The target is a bacterial protein listed as dihydroorotate dehydrogenase, possibly a single domain of it. The binder is a 90-residue minibinder.

Target sequence: MTDERTKMNATIYKIVPALLWQEARRAGQFAGAPIDLADGFIHFSTHDQVAETAARHFEGQTDLLLVAVDADALGDKLVYEPSRGGALFPHLYAPLTLDAVRWEKPLPLGADGKHIFPELAP

Starting binder: NNNNYSPGGMTHAEKLILKLKNSLAFARIYVPAAIGLIEIVEEQFEKLKEEYEREKGKFSEEDRKKVEEELEKLRKKVEEARREVDAAAQ

In silico complex, binder last:
Amino acid sequence: MTDERTKMNATIYKIVPALLWQEARRAGQFAGAPIDLADGFIHFSTHDQVAETAARHFEGQTDLLLVAVDADALGDKLVYEPSRGGALFPHLYAPLTLDAVRWEKPLPLGADGKHIFPELAP
Amino acid sequence: NNNNYSPGGMTHAEKLILKLKNSLAFARIYVPAAIGLIEIVEEQFEKLKEEYEREKGKFSEEDRKKVEEELEKLRKKVEEARREVDAAAQ
């Protein structure tokens, strides 16, 4: 068996309104956005999922941040589960502690109505 | 894969407990900021309470006690938070 079965994305991504993230920074942890509360866990996207996440759920929205998170820092409360379309998405069954955050960057809306992403790690 | 996860995986009761704890953390962080999220937290509490009432027959007595403890913690926080929001609106 190869190491492919342990191959989880080293970085996962959250799109979040900047105002909500400001409160998370003040509090020292991110407890999720309203959709995460409703579902009972924090939704993340992998590098190859996040553009579709933006298009499906954040179309036209401004004042967003892209937050890159060290998946290995999250432990066993991070699980990949089937979600829309049957694909596996990273779900965190805990608040996100800020020491797991690798970076936070603006996620601006481009002239074509699509968000402009920085370089993303796999 | 039908959640036949290893012995370290989460049972249905454990997931419910974690959802309740996450809801409590959410309420503690965002209600003081007064950013309009109290109704969402109130709705989530009722939803998780209803889920428990539907599913409690499937839980062990020990798990029911743990879920009920977390439900009570969340209920108290939601009630307290509503009073604070209402007082600030005066």
């Amino acid at each position: 068996m190869t190491d492919e079965r342990t191959k989880m994305n080293a970085t996962i991504y959250k799109i979040v309104p900047a105002l909500l993230w400001q409160e998370a920074r003040r509090a020292g942890q991110f407890a999720g956005a309203p959709i995460d509360l409703a579902d009972g866990f924090i939704h993340f996207s992998t590098h190859d999922q996040v553009a579709e996440t933006a298009a499906r759920h954040f179309e036209g929205q401004t004042d967003l941040l892209l937050v890159a998170v060290d998946a290995d820092a999250l432990g066993d409360k991070l699980v990949y589960e089937p979600s829309r379309g049957g694909a596996l998405f990273p779900h965190l069954y805990a608040p996100l502690t800020l020491d797991a955050v690798r970076w936070e960057k603006p996620l601006p809306l481009g002239a074509d109505g699509k968000h402009i992403f920085p370089e993303l790690a796999p | 894969n039908n959640n036949n996860y290893s012995p370290g995986g989460m049972t249905h009761a454990e997931k419910l407990i974690l959802k309740l704890k996450n809801s409590l953390a959410f309420a503690r962080i965002y209600v003081p900021a007064a950013i309009g999220l109290i109704e969402i937290v109130e709705e989530q509490f009722e939803k998780l309470k209803e889920e428990y009432e539907r599913e409690k027959g499937k839980f062990s007595e020990e798990d029911r006690k743990k879920v009920e403890e977390e439900l009570e913690k969340l209920r108290k926080k939601v009630e307290e938070a509503r009073r604070e929001v209402d007082a600030a609106a005066q």

The site on the target includes helical residues from Leu20 to Ala27 and from Pro34 to Asp39, the loops beside them, a strand bearing Glu81, and a loop running through Tyr93, Ala94 and Pro95. All structures and outcomes here are computed, and none has been confirmed by experiment.

Every swap is made in the binder. Each mutant is built from and compared with the reference, the best design so far.

## Mutant 1: position 10

Q: What is the expected binding outcome of valine in place of Met10?

A: Probably diminished binding. Met10 lies in a binder loop and rests against the target's Tyr93. With valine, the binder cannot be placed with confidence, so the new contacts are unknown. A short, branched side chain may lack the reach of methionine.

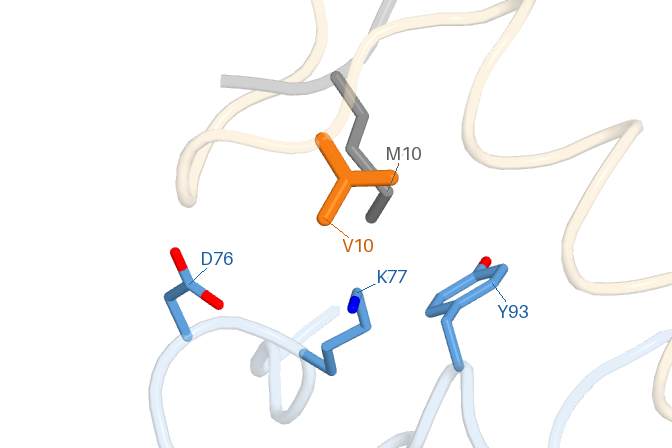
Valine in place of Met10 near the target's Asp76, Lys77 and Tyr93, with the old side chain gray, the new one orange and target residues blue. Throughout, dashed lines are the polar contacts of just the one model drawn; the discussion ignores those that don't recur across predictions.

## Mutant 2: position 3

Q: Would tyrosine in place of Asn3 strengthen how the binder grips the target?

A: Yes, it is predicted to. Neither residue makes lasting contact from this loop position. Elsewhere, the binder's Tyr30 gains a hydrogen bond to the backbone of the target's Leu20, so any benefit seems indirect. This mutant becomes the reference.

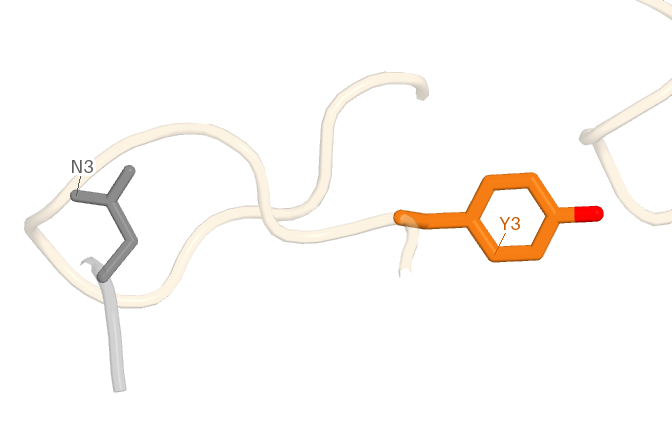
Tyrosine in place of Asn3, with the old binder overlaid on the new pose and no target residue near enough to draw.

## Mutant 3: position 15

Q: What does asparagine in place of Lys15 do to affinity for the target?

A: It sharply reduces predicted affinity. From the binder's first helix, Lys15 forms a salt bridge with the target's Glu81 and lies against its Tyr93. The mutant has no reliable pose. Asparagine is short and neutral, so it probably supplies neither the charge nor the reach.

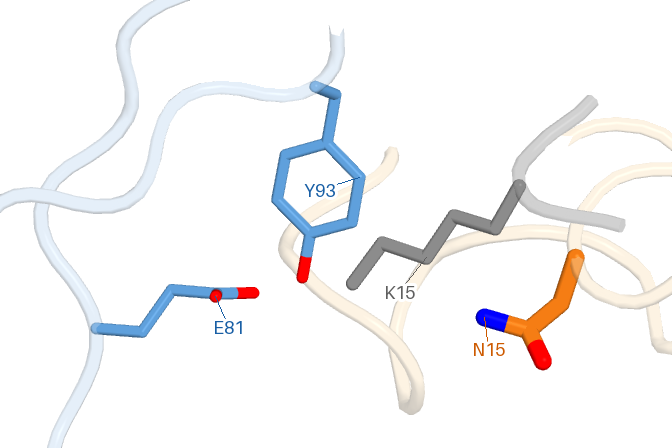
Asparagine in place of Lys15, with the target's Glu81 and Tyr93.

## Mutant 4: positions 8 and 41

Q: Is the interaction likely to be reinforced by phenylalanine in place of Gly8 and tyrosine in place of Val41?

A: No, it is likely to be badly undermined. In the reference, the loop residue Gly8 has no settled contact, and Val41 in the second helix only grazes the target's Leu37. The mutant's placement is uncertain. Either bulky ring might crowd its surroundings, but their effects cannot be separated.

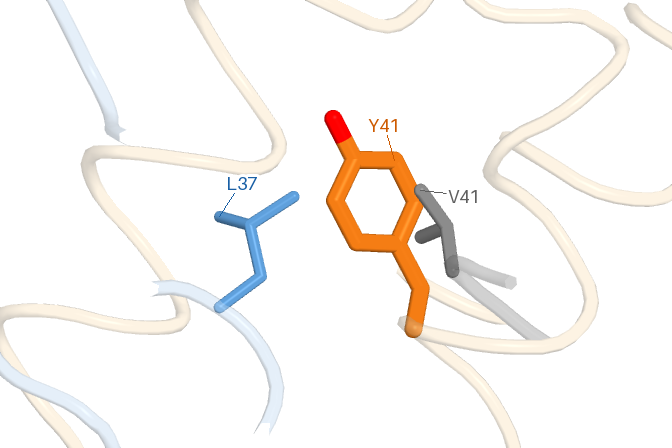
Tyrosine in place of Val41, with the target's Leu37.

## Mutant 5: position 23

Q: What is the expected binding outcome of alanine in place of Ser23?

A: Probably improved binding. Both residues just brush the target's Leu37 from the first helix, so contacts do not explain the gain. Alanine favors helices more than serine does and may steady this one. The swap is carried forward.

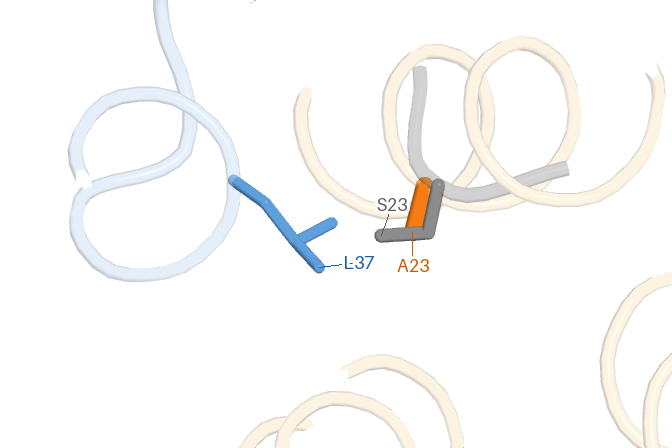
Alanine in place of Ser23, with the target's Leu37.

## Mutant 6: position 47

Q: Would alanine in place of Lys47 strengthen the grip?

A: No, predicted binding stays roughly where it was. In the starting design, this second-helix lysine hydrogen-bonds to the backbone of the target's Ala38. In the current reference it has no persistent contact, and neither does alanine, so there seems little to lose. The reference keeps lysine.

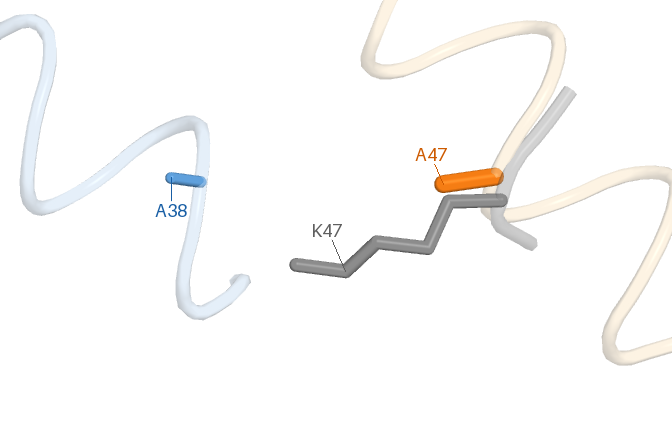
Alanine in place of Lys47, with the target's Ala38.

## Mutant 7: position 30

Q: What does phenylalanine in place of Tyr30 do to affinity?

A: It reduces it in the prediction. Tyr30, in the first helix, sits against the target's Leu20 and Glu23 and hydrogen-bonds to the Leu20 backbone. Phenylalanine keeps that packing and also meets the target's own Phe30, but has no hydroxyl and loses the bond. The added packing apparently does not compensate, and tyrosine stays.

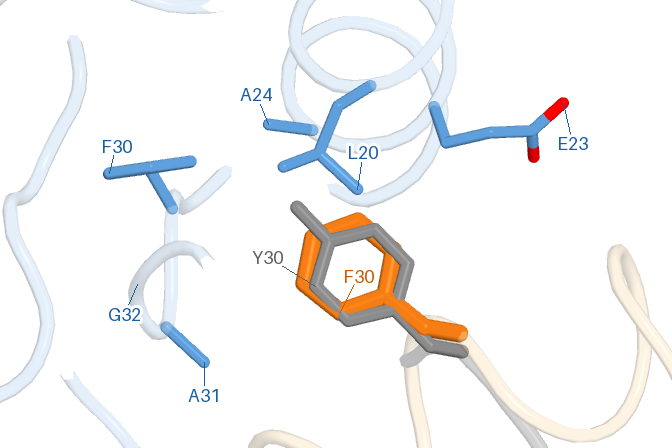
Phenylalanine in place of Tyr30, with target residues including Leu20, Glu23 and Phe30.

## Mutant 8: positions 15 and 25

Q: Is the interaction likely to be reinforced by methionine in place of Lys15 and valine in place of Ala25?

A: No, it is likely undermined. Both sit in the first helix. Methionine still touches the target's Tyr93 but cannot form the salt bridge to Glu81. Valine presses on the target's Gln29, Ala31 and Pro95, which alanine only skims. The binder's Met10 and Leu18 also lose packing. The missing charge is a plausible cause, though valine may contribute.

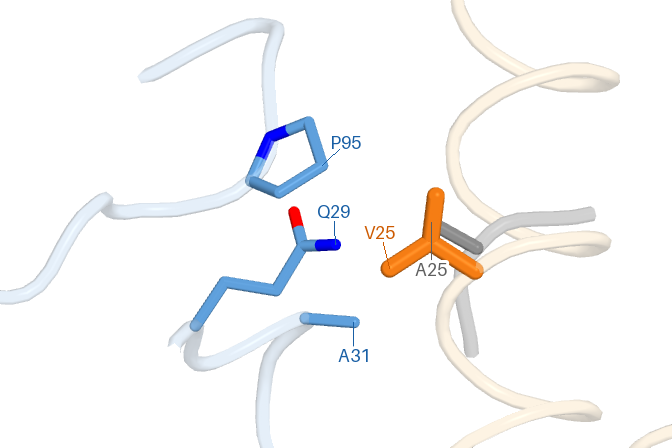
Valine in place of Ala25, with the target's Gln29, Ala31 and Pro95.

## Mutant 9: position 18

Q: What is the expected binding outcome of glycine in place of Leu18?

A: Probably improved binding. Leucine, in the first helix, leans on the target's Lys77 and Tyr93, whereas glycine hardly reaches its Gly40 and Tyr93. The binder's Tyr3, Met10 and Ala25 gain packing on the target's Leu88, Lys77 and Pro95 respectively, while the binder's Asn22 loses its hydrogen bond to the target's Gly40 backbone. Removing bulk may let the helix settle differently. Gly18 joins the reference.

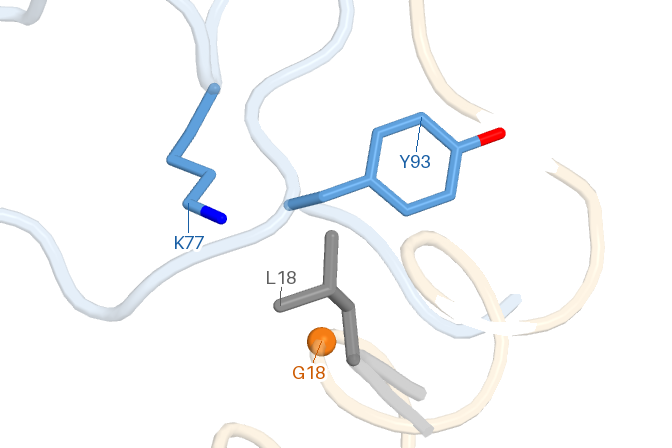
Glycine in place of Leu18, with the target's Lys77 and Tyr93.

## Mutant 10: positions 4 and 15

Q: Would tyrosine in place of Asn4 and glutamine in place of Lys15 strengthen the grip?

A: No, the modelled grip weakens. Loop position 4 shifts from glancing contact around the target's Val79 to glancing contact near its N-terminus. Glutamine stays against the target's Tyr93 but offers Glu81 a neutral hydrogen bond instead of a salt bridge. The binder's Tyr3 and Ala33 lose packing too. Charge may again matter, although neither swap is isolated.

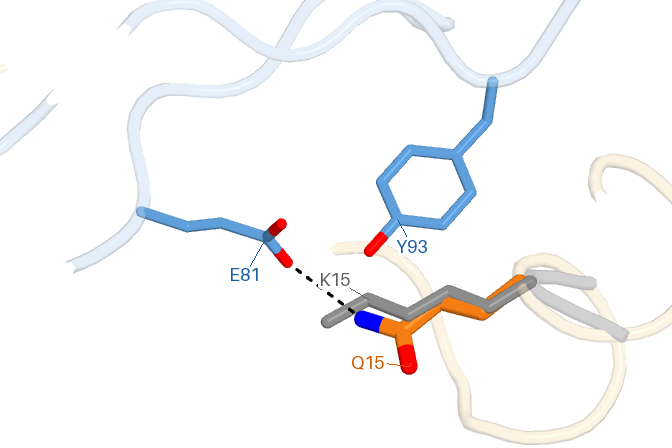
Glutamine in place of Lys15, with the target's Glu81 and Tyr93.

## Mutant 11: positions 22 and 35

Q: What do leucine in place of Asn22 and leucine in place of Ile35 do to affinity?

A: They raise predicted affinity greatly. Asn22, in the first helix, hydrogen-bonds to the backbone of the target's Leu92 and Ala94. Leucine instead nestles among the target's Ala31, Gly40, Phe41, Ile42 and Pro95, a largely nonpolar patch. In the second helix, Leu35 reaches the target's Leu19, where isoleucine has no regular contact. The binder's Tyr3 leaves the target's Leu88. Either leucine could be responsible, and both are kept.

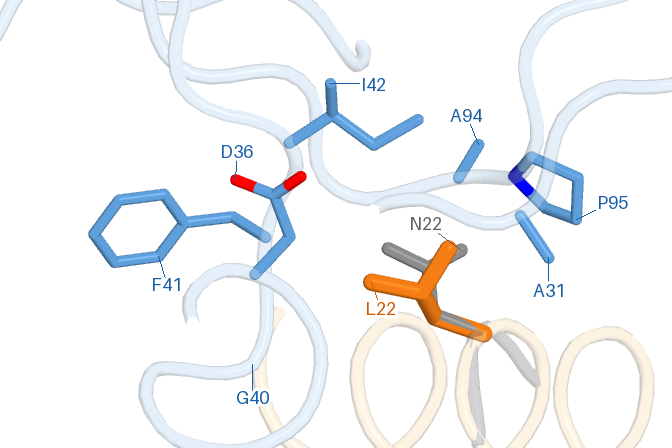
Leucine in place of Asn22, with target residues including Ala31, Gly40, Phe41, Ile42 and Pro95.

## Mutant 12: positions 3 and 4

Q: Is the interaction likely to be reinforced by histidine in place of Tyr3 and tyrosine in place of Asn4?

A: No, it is likely left as is. Neither loop residue holds the target in the reference. Histidine now grazes the target's Thr6 and tyrosine lies against its Arg5, but these peripheral contacts appear to add little. The reference is unchanged.

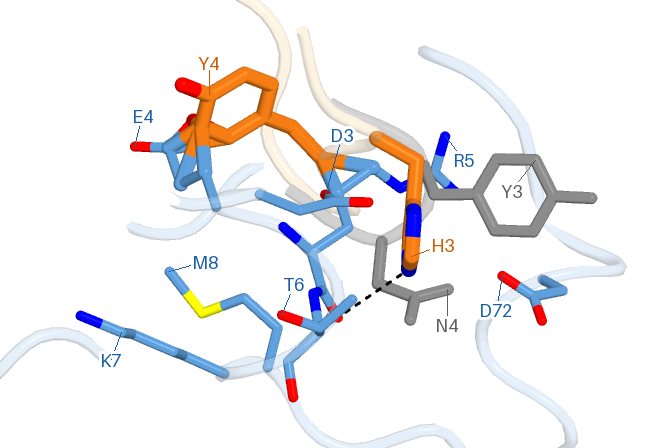
Histidine in place of Tyr3 and tyrosine in place of Asn4, with target residues including Arg5 and Thr6.

## Mutant 13: positions 41 and 44

Q: What is the expected binding outcome of lysine in place of Val41 and methionine in place of Gln44?

A: Probably much diminished binding. In the second helix, Gln44 hydrogen-bonds to the backbone of the target's Leu37 and packs against Leu37 and Ala38. Methionine retains only the Leu37 packing, and lysine gives up valine's light touch on that residue. The binder's Leu22 and Phe26 also lose some packing. Together, the swaps seem to loosen both helices' hold.

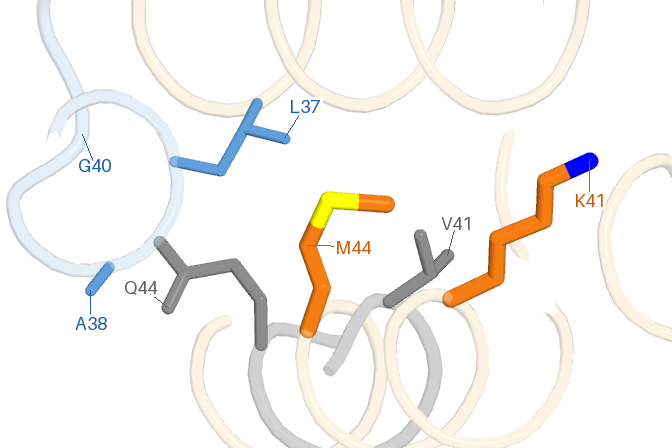
Lysine in place of Val41 and methionine in place of Gln44, with the target's Leu37, Ala38 and Gly40.

## Mutant 14: positions 3 and 40

Q: Would asparagine in place of Tyr3 and proline in place of Ile40 strengthen the grip?

A: Yes, the computed grip strengthens. Position 3 returns to its starting residue, still without stable contact. Ile40, in the second helix, rests on the target's Pro34 and Leu37, while proline scarcely meets Leu37. Proline can bend a helix and might alter the fit, but the contacts do not account for the gain. Both swaps enter the reference.

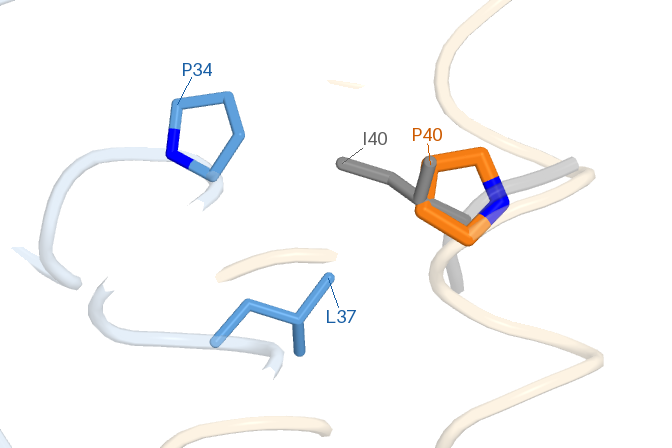
Proline in place of Ile40, with the target's Pro34 and Leu37.

## Mutant 15: positions 25 and 32

Q: What do aspartate in place of Ala25 and alanine in place of Pro32 do to affinity?

A: They reduce predicted affinity steeply. Both lie in the first helix. Aspartate keeps alanine's contact with the target's Pro95 and adds a hydrogen bond to its Gln29, while position 32 has no steady partner either way. The binder's Leu22 loses the target's Gly40, and the binder's Tyr30 loses its backbone bond. A charge may fit poorly here, or Pro32 may be needed to shape the helix.

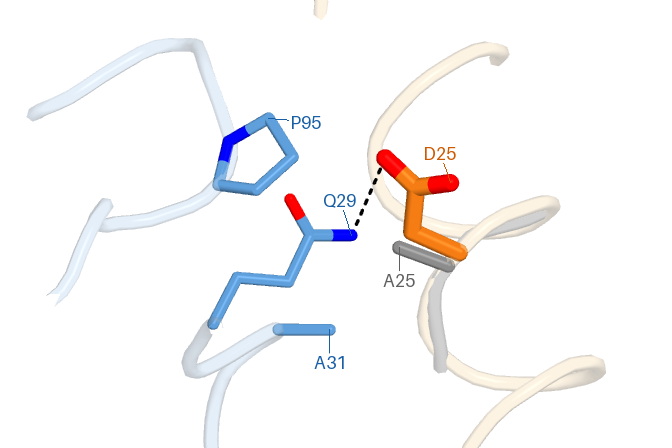
Aspartate in place of Ala25, with the target's Gln29, Ala31 and Pro95.

## Mutant 16: position 22

Q: Is the interaction likely to be reinforced by asparagine in place of Leu22?

A: No, it is likely left about as is. Asparagine trades leucine's broad packing for a hydrogen bond to the target's Gly40 backbone and contact with its Ala94. The binder's Phe26 loses the target's Ala31. Either chemistry seems to serve in this background, which cautions against crediting Leu22 alone for mutant 11. Leucine remains.

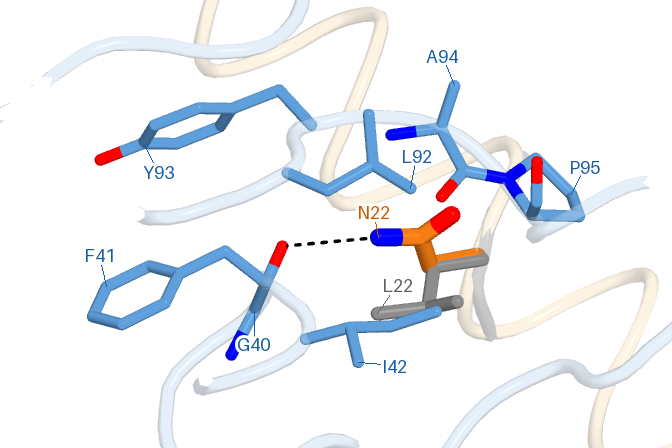
Asparagine in place of Leu22, with target residues including Gly40, Phe41, Ile42, Ala94 and Pro95.

## Mutant 17: position 15

Q: What is the expected binding outcome of phenylalanine in place of Lys15?

A: Probably diminished binding. The ring lies against the target's Tyr93, but the salt bridge to Glu81 is gone, and the binder's Met10 slips off the target's Val79. As this swap comes alone, it suggests that packing cannot substitute for lysine's charge. Lys15 stays.

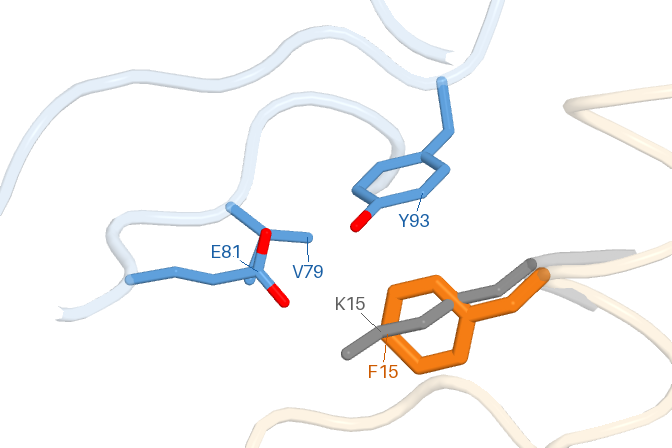
Phenylalanine in place of Lys15, with the target's Val79, Glu81 and Tyr93.

## Mutant 18: positions 33 and 44

Q: Would glycine in place of Ala33 and leucine in place of Gln44 strengthen the grip?

A: No, it is predicted to weaken it. Glycine, in the first helix, drops alanine's contact with the target's Glu23. Leucine packs against the target's Leu37 and Gly40 but cannot make glutamine's backbone hydrogen bond. The binder's Leu22, Pro40 and Val41 gain packing on that same Leu37, apparently too little to compensate. Either swap could cause the loss, and neither is kept.

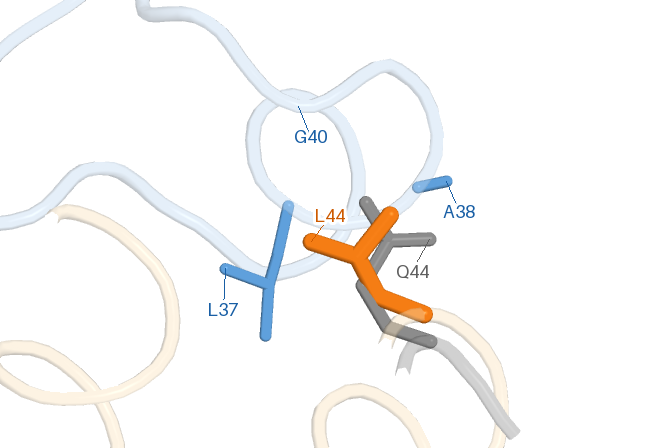
Leucine in place of Gln44, with the target's Leu37, Ala38 and Gly40.

## The overall best design

Mutant 14 is the best design, with a confidently modelled interface and far better predicted binding than the start. It differs from the start by Gly18, Leu22, Ala23, Leu35 and Pro40.

Final binder: NNNNYSPGGMTHAEKLIGKLKLALAFARIYVPAALGLIEPVEEQFEKLKEEYEREKGKFSEEDRKKVEEELEKLRKKVEEARREVDAAAQ

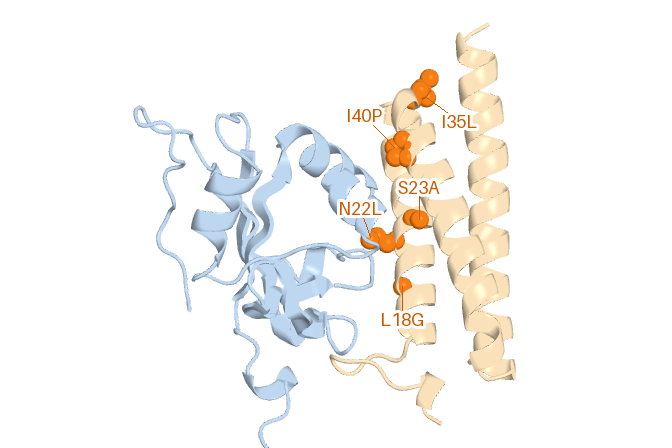
The final complex, with the target pale blue, the binder pale orange and side chains that differ from the start as orange spheres.

## What this target wants

The predictions favor a long, positive side chain at binder position 15, pairing with the target's Glu81 and lying along its Tyr93. Every mutant lacking that lysine fares worse. They also favor methionine over valine at position 10, beside the target's Lys77, Val79 and Tyr93, and tyrosine at position 30, bonding to the target's Leu20 backbone. Glutamine at position 44 appears to suit the target's Leu37 backbone, though it is only replaced alongside other swaps.

The binder's Lys19, Phe26, Ile29 and Ala33 supply further packing, but none is tested alone. Position 22 accepts leucine or asparagine, and small residues are favored at positions 18 and 23. Leu35 and Pro40 arrive in successful pairs, yet neither holds a firm contact in the final model. Positions 3 and 4 seem fairly tolerant, as does 47, although its lysine again bonds to the target's Ala38 backbone in the final complex.

The predictions argue against trading the salt bridge or the backbone bonds of Tyr30 and Gln44 for nonpolar packing. They also suggest caution about enlarging Ala25 or Val41, with the caveat that those swaps always come in pairs.